A binder for this site on the DUF6794 domain-containing protein from Phaeodactylibacter has to cover a largely helical surface where oily side chains lie among charged ones. Shielding the former from water is generally favorable, while shielding the latter costs energy unless they find a partner. All structures and binding outcomes here were computed, not measured.

Target sequence: MYKQLLFLALGLAFSLSLTAQRPPETAQEYDKNYRRRIQQEYIYGVYIPSDLGDAFNQLNQLTDRESVQKFRQADEEMAVRKLHFSLGRWIIHNWGFYEGSRLSHSLKQMGLHHPDDMARFIIRSYHRSLNKKPIGAKEQVEALAEARQAAHLQRLTQGKVLQEERKPGKDSTLQGQ

Starting minibinder, 74 residues: DLARFRRFLERGARDPDYFAEHPPEQMILLMLQDENDPDLTDEDRRELRRLKRRMYEGLDRYIREDRERRRREE

Structure prediction before any mutation:
Amino acid sequence: MYKQLLFLALGLAFSLSLTAQRPPETAQEYDKNYRRRIQQEYIYGVYIPSDLGDAFNQLNQLTDRESVQKFRQADEEMAVRKLHFSLGRWIIHNWGFYEGSRLSHSLKQMGLHHPDDMARFIIRSYHRSLNKKPIGAKEQVEALAEARQAAHLQRLTQGKVLQEERKPGKDSTLQGQ
Amino acid sequence: DLARFRRFLERGARDPDYFAEHPPEQMILLMLQDENDPDLTDEDRRELRRLKRRMYEGLDRYIREDRERRRREE
């Protein structure tokens, strides 16, 4: 008898928790929250880098010297490709690129509008910085925009194969390339 | 170099949450290891692929649980 009451209580608590958690965010609430988030140094207890250089400092602090050296010595394009669905996803989530943060807002001012492109830009720029190469921000932004447009056209034609769609492995073909 | 990588694999096999707690460092070491390195055995390659899968599963779990935590705090 008490086991049935326990299951009913657990089921009720679970249902209440699901229904009470998330009223839909209106466009007005989104805009207010965005304006707040882009001013914050911390979002949900996570430090948000203020700009690209601060992002590099944070990555340096989170990564030991030997791992930084392995990253620096790797081929730039291979490193960006191999790390996008791991380090890139971590960057997008922890630094608030979907919801908005001071870092993503700074990247939007540079012409980057998609979180996946922002993550690729950070990883490639970090690699270039460690190798004492120019960031090439305008070049990167233009290349990312061109690649995104080409991928879009490929989906419309269904037959076109673009450079990034031939990735081997588990995380190929997902959106956000 | 290879010896350090094998110690890293052994640690990951014993403590899968270690990868989730040190994301940039572990992701770099794990994802940038050349799977075709001729000094890796077939067993090393299988373990590398297994650890990559566990890392992705751990990242998915981390993101999901942290999103839920953030929603409760709003």

The binder met the target mainly through its second and third helices. Each mutant was built on and compared with the best design so far, which I call the reference.

With Asp60Leu, the binder was predicted to bind far less tightly. Asp60, on helix 3, had formed a salt bridge with target Arg89, and the mutant could not be placed reliably on the target. Leucine cannot pair with a positive charge, so losing that bridge was the likely cause. The start remained the reference.

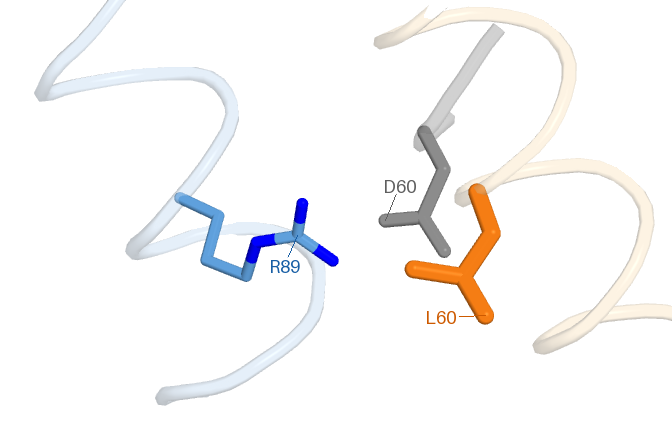
Asp60Leu overlaid on the reference pose, with the old side chain gray, the new one orange and target Arg89 blue. Dashes in these pictures mark polar contacts in a single prediction; only those that persist from model to model count as bonds in the text.

The next mutant modeled was Arg72Leu, which appeared to leave binding about the same. Arg72 on helix 3 had no consistent partner, and leucine only grazed target Ala20. Little was lost or gained, and the edit was not kept.

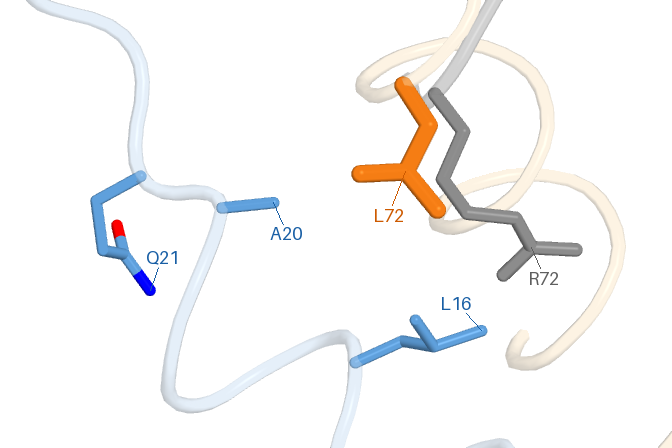
Arg72Leu with target Leu16, Ala20 and Gln21.

The Arg4Lys substitution was roughly neutral for predicted affinity. From helix 1, arginine had bridged to target Asp64 and Glu66, whereas lysine just reached Glu66. Either those bridges contributed little or retaining a positive charge nearby was enough. Arginine stayed.

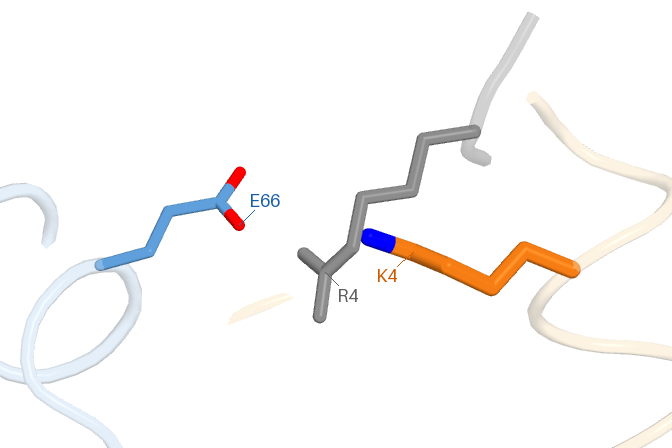
Arg4Lys near target Glu66, with the old binder overlaid on the new pose.

With Ile28Tyr+Met55Ser, predicted binding was much weaker, and the pair was dropped. Ile28 on helix 2 had nestled against target Ser67, Phe71 and Leu83, and Met55 on helix 3 against target Ser86. No trustworthy arrangement emerged for the mutant. Tyrosine may have been too bulky, but its effect could not be separated from that of shortening residue 55.

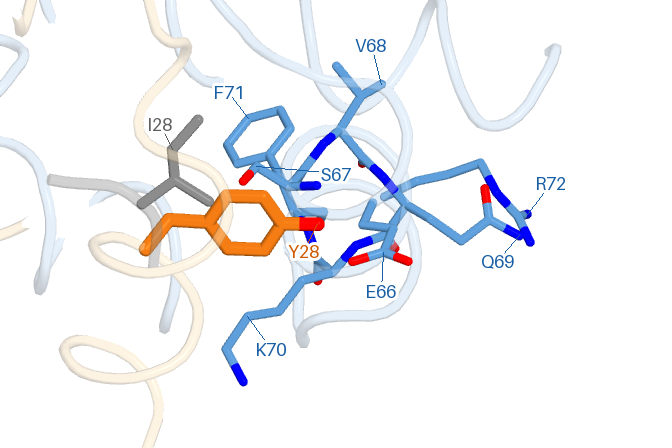
Ile28Tyr overlaid on the reference pose, beside target residues Glu66 through Arg72.

Modeling Glu25Ala+Arg54Glu suggested enhanced binding. Glu25 on helix 2 had rested against target Thr63 and Asp64, putting two negative charges close together. Alanine kept the Thr63 contact without that repulsion, a plausible source of the gain even though binder Arg4 lost its bridge to Asp64. Residue 54 on helix 3 had no lasting contact in either form, but neither edit was tested alone. Both went into the new reference.

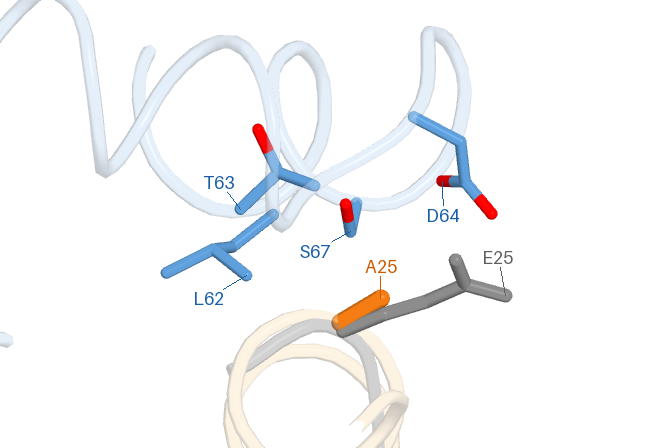
Glu25Ala with target Leu62, Thr63, Asp64 and Ser67.

The Tyr62Ser substitution raised predicted affinity and was carried forward. The helix 3 tyrosine had leaned on target His93 and hydrogen-bonded to target Asn94, while serine made no persistent contact. The contacts do not explain this improvement.

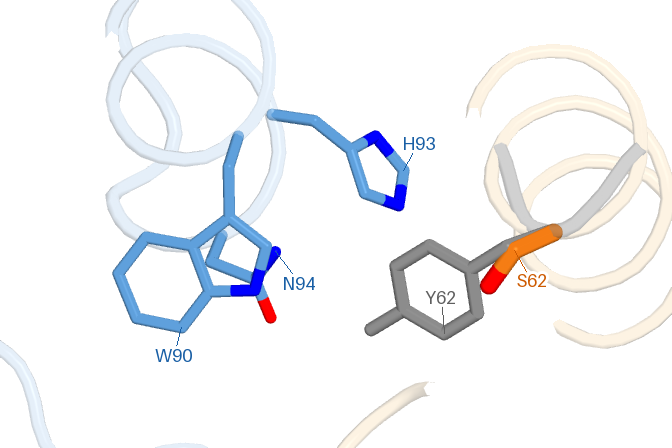
Tyr62Ser with target Trp90, His93 and Asn94.

With Met31Phe+Asp42Glu, the binder was expected to hold the target less tightly. Met31 on helix 2 had touched target Leu83 and Ser86. Phenylalanine kept only Ser86, although binder Leu32 picked up target Ala79. Residue 42 on helix 3 had no regular partner before or after. A rigid ring may have fitted less well than flexible methionine, though the pairing left the cause uncertain. Neither edit was retained.

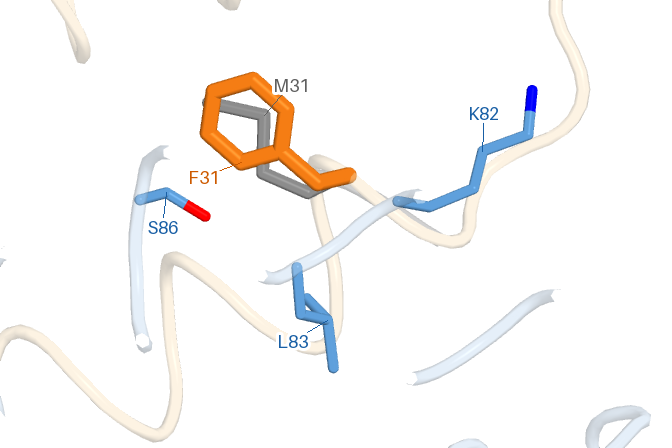
Met31Phe near target Lys82, Leu83 and Ser86, with the old binder overlaid on the new pose.

When Met27Phe was modeled, it appeared to impair binding and was set aside. Both side chains reached from helix 2 to target Ser86, Leu87 and Trp90, but the neighboring binder Ile28 lost contact with Leu87 in the mutant. The ring perhaps disturbed the surrounding fit, since a nonpolar side chain also needs a suitable shape.

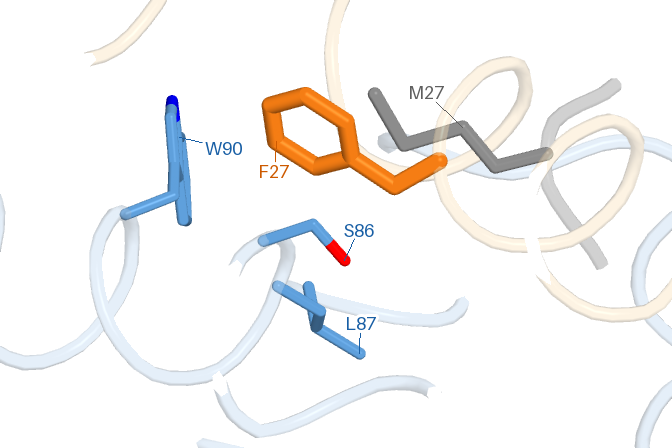
Met27Phe with target Ser86, Leu87 and Trp90.

The Asp39Ala substitution made essentially no difference to computed affinity. This loop position did not engage the target with either side chain, so there was presumably little to lose by removing its charge. The reference was unchanged.

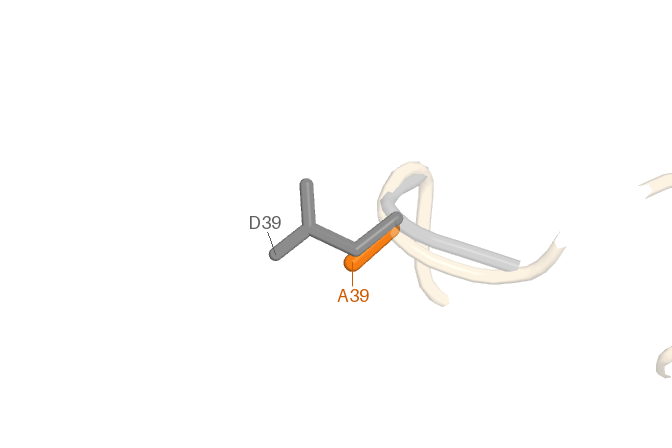
Asp39Ala, with the old binder overlaid on the new pose and no target residue close enough to draw.

With Leu32Glu, the binder was predicted to bind far more weakly. Leu32 on helix 2 had sat among target Lys70, Phe71, Met78 and Leu83. Glutamate kept Lys70 and hydrogen-bonded to the Phe71 backbone, but gave up the oily contacts. The binder also moved, bringing its Arg4, Arg7 and His22 to target Lys70, Glu66 and Leu62, respectively, while its Ile28 and Leu29 lost some packing. The new interactions apparently could not make up for putting a charge at a nonpolar patch, and leucine stayed.

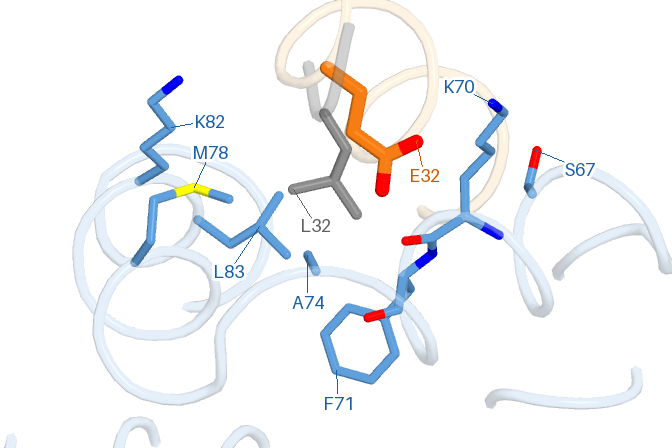
Leu32Glu with target residues including Lys70, Phe71, Met78 and Leu83.

In the model, Leu29Glu+Arg70His appeared to weaken binding. Leu29 on helix 2 had lain along target Glu66, Ser67 and Lys70. Glutamate held only Ser67 and brought its negative charge near target Asp64. On helix 3, histidine preserved the arginine's contact with target Tyr44. Repulsion and lost packing at 29 seemed the likelier cause, although that edit was not isolated. Both were discarded.

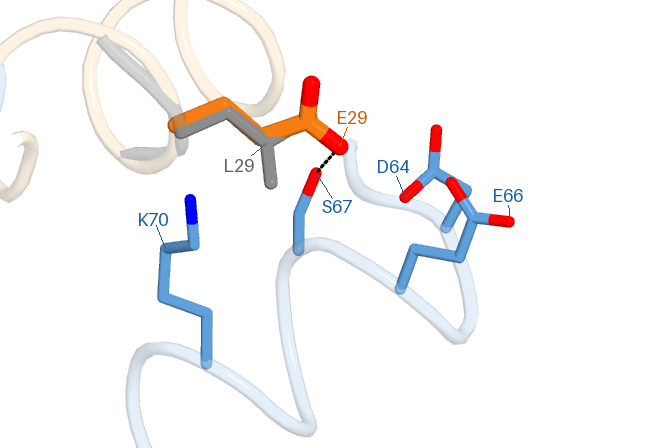
Leu29Glu with target Asp64, Glu66, Ser67 and Lys70.

The Leu32Lys substitution sharply reduced predicted affinity and was rejected. Where leucine had fitted against target Lys70, Phe71, Met78 and Leu83, the lysine mutant had no dependable binding geometry. Since both signs of charge fared badly, this patch probably needed a nonpolar partner.

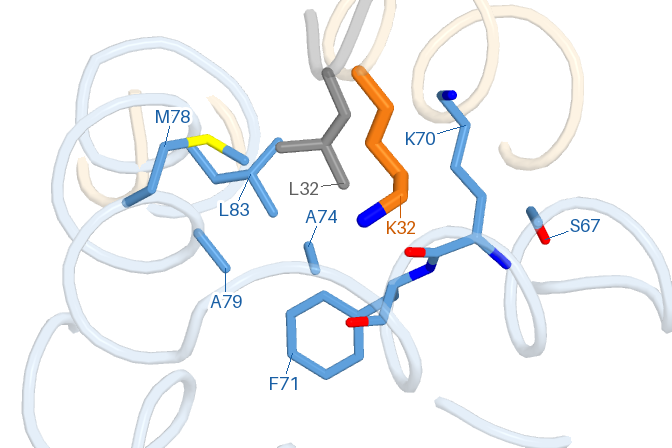
Leu32Lys overlaid on the reference pose, with target residues including Lys70, Phe71, Met78 and Leu83.

With Met31Ser+Arg70Ile, the modeled binder held on about as tightly as the reference, which stayed in place. Serine kept the contact with target Leu83 and replaced packing against target Ser86 with a hydrogen bond, while isoleucine still met target Tyr44. The binder shifted, so that its Asp1 formed a salt bridge with target Lys70 and its Arg4 lay against target Glu66 and Lys70. These gains may have offset the smaller side chains.

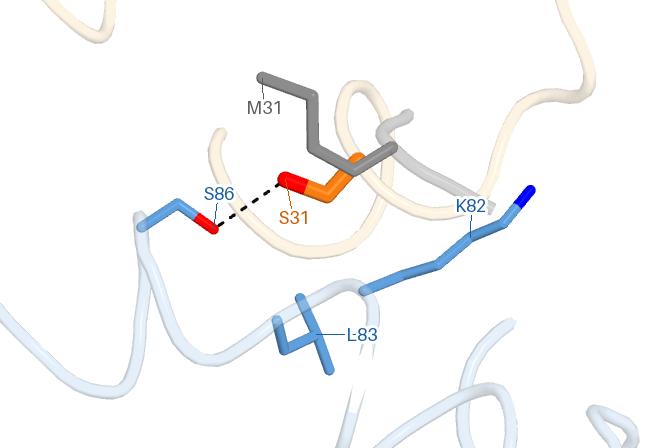
Met31Ser near target Lys82, Leu83 and Ser86, with the old binder overlaid on the new pose.

The calculation for Asp66Gly+Arg70Gln pointed to impaired binding, so neither edit was kept. Asp66 on helix 3 had both hydrogen-bonded to and rested against target His93, which glycine scarcely reached. Glutamine maintained the contact with target Tyr44, while binder Met31 lost target Leu83. The missing hydrogen bond and glycine's tendency to loosen helices were plausible causes, though an effect of the glutamine could not be excluded.

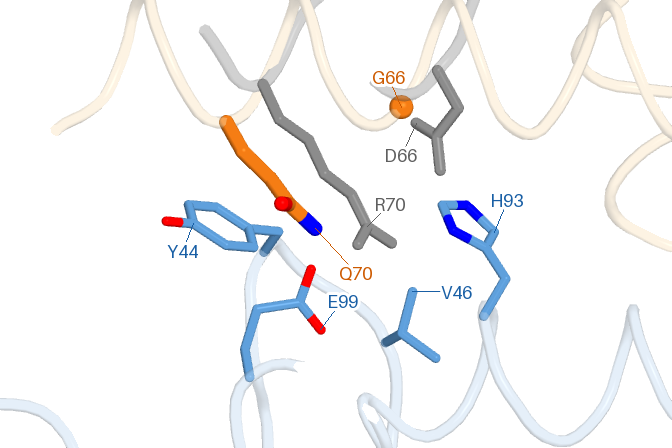
Asp66Gly+Arg70Gln with target Tyr44, Val46, His93 and Glu99.

The Leu32Gly substitution greatly lowered expected affinity and was not adopted. Glycine retained none of leucine's contacts with target Lys70, Phe71, Met78 and Leu83. The binder settled differently, with its Met31 reaching target Phe71, Ala79 and Lys82 and its Ile28 and Leu29 losing contacts. Because this edit added no charge, it suggested that leucine's bulk, and perhaps its support of the helix, mattered too.

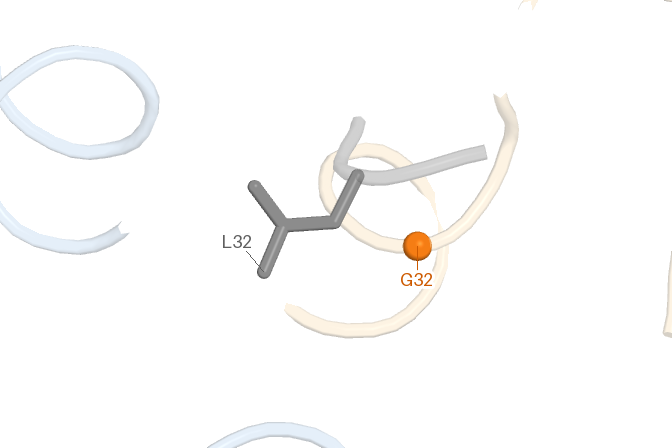
Leu32Gly, with the old binder overlaid on the new pose and no target residue near enough to show.

With Pro23Ala, the binder was predicted to bind more tightly, and this mutant became the reference. Proline on helix 2 had pressed against target Trp90, which alanine only brushed. However, the backbone of binder Ala20 gained a hydrogen bond to Trp90, and binder Leu32 added target Ala79. Removing proline's ring may have given the backbone room or freedom to approach the tryptophan.

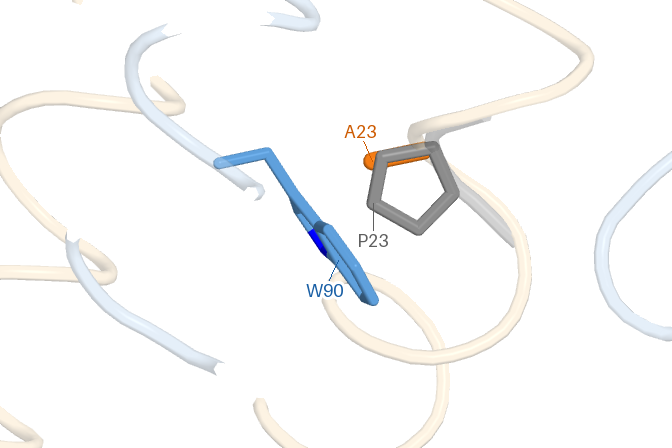
Pro23Ala with target Trp90.

The best design overall was Pro23Ala+Glu25Ala+Arg54Glu+Tyr62Ser. It had a confidently modeled interface and was predicted to bind far better than the start.

Final sequence: DLARFRRFLERGARDPDYFAEHAPAQMILLMLQDENDPDLTDEDRRELRRLKREMYEGLDRSIREDRERRRREE

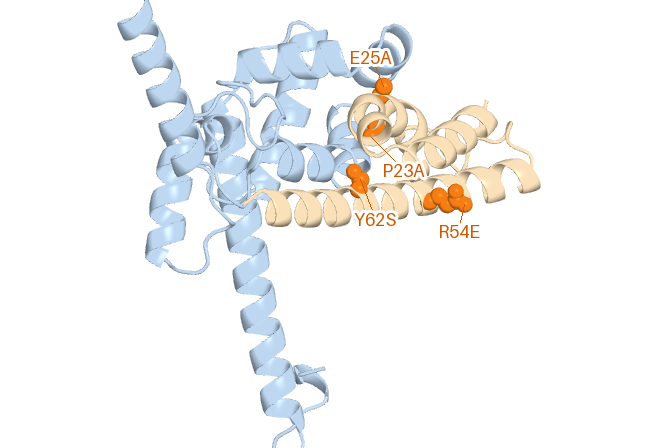
The final complex, with the target pale blue, the binder pale orange and the side chains that differ from the start as orange spheres.

Taken together, the predictions favor a nonpolar face on binder helix 2. Leu32 against target Phe71, Met78 and Leu83 had the clearest support, with Ile28 and Leu29 supported by paired edits. Methionine was preferred to phenylalanine at 27, while 31 tolerated serine in a double mutant. On helix 3, they favor Asp60 opposite target Arg89 and probably Asp66 opposite target His93. Binder Pro24, Tyr56, Leu59 and Ile63 also lined the interface but were never varied, and every side chain tried at 70 still reached target Tyr44.

They also favor small residues at binder positions 23, 62 and probably 25: alanine near target Trp90, serine in place of the tyrosine by target His93, and alanine beside target Thr63. The things to avoid are a charge or glycine at 32, loss of the acid at 60 and, less certainly, aromatic rings at 28 or 31, glycine at 66 and acidic side chains near target Asp64.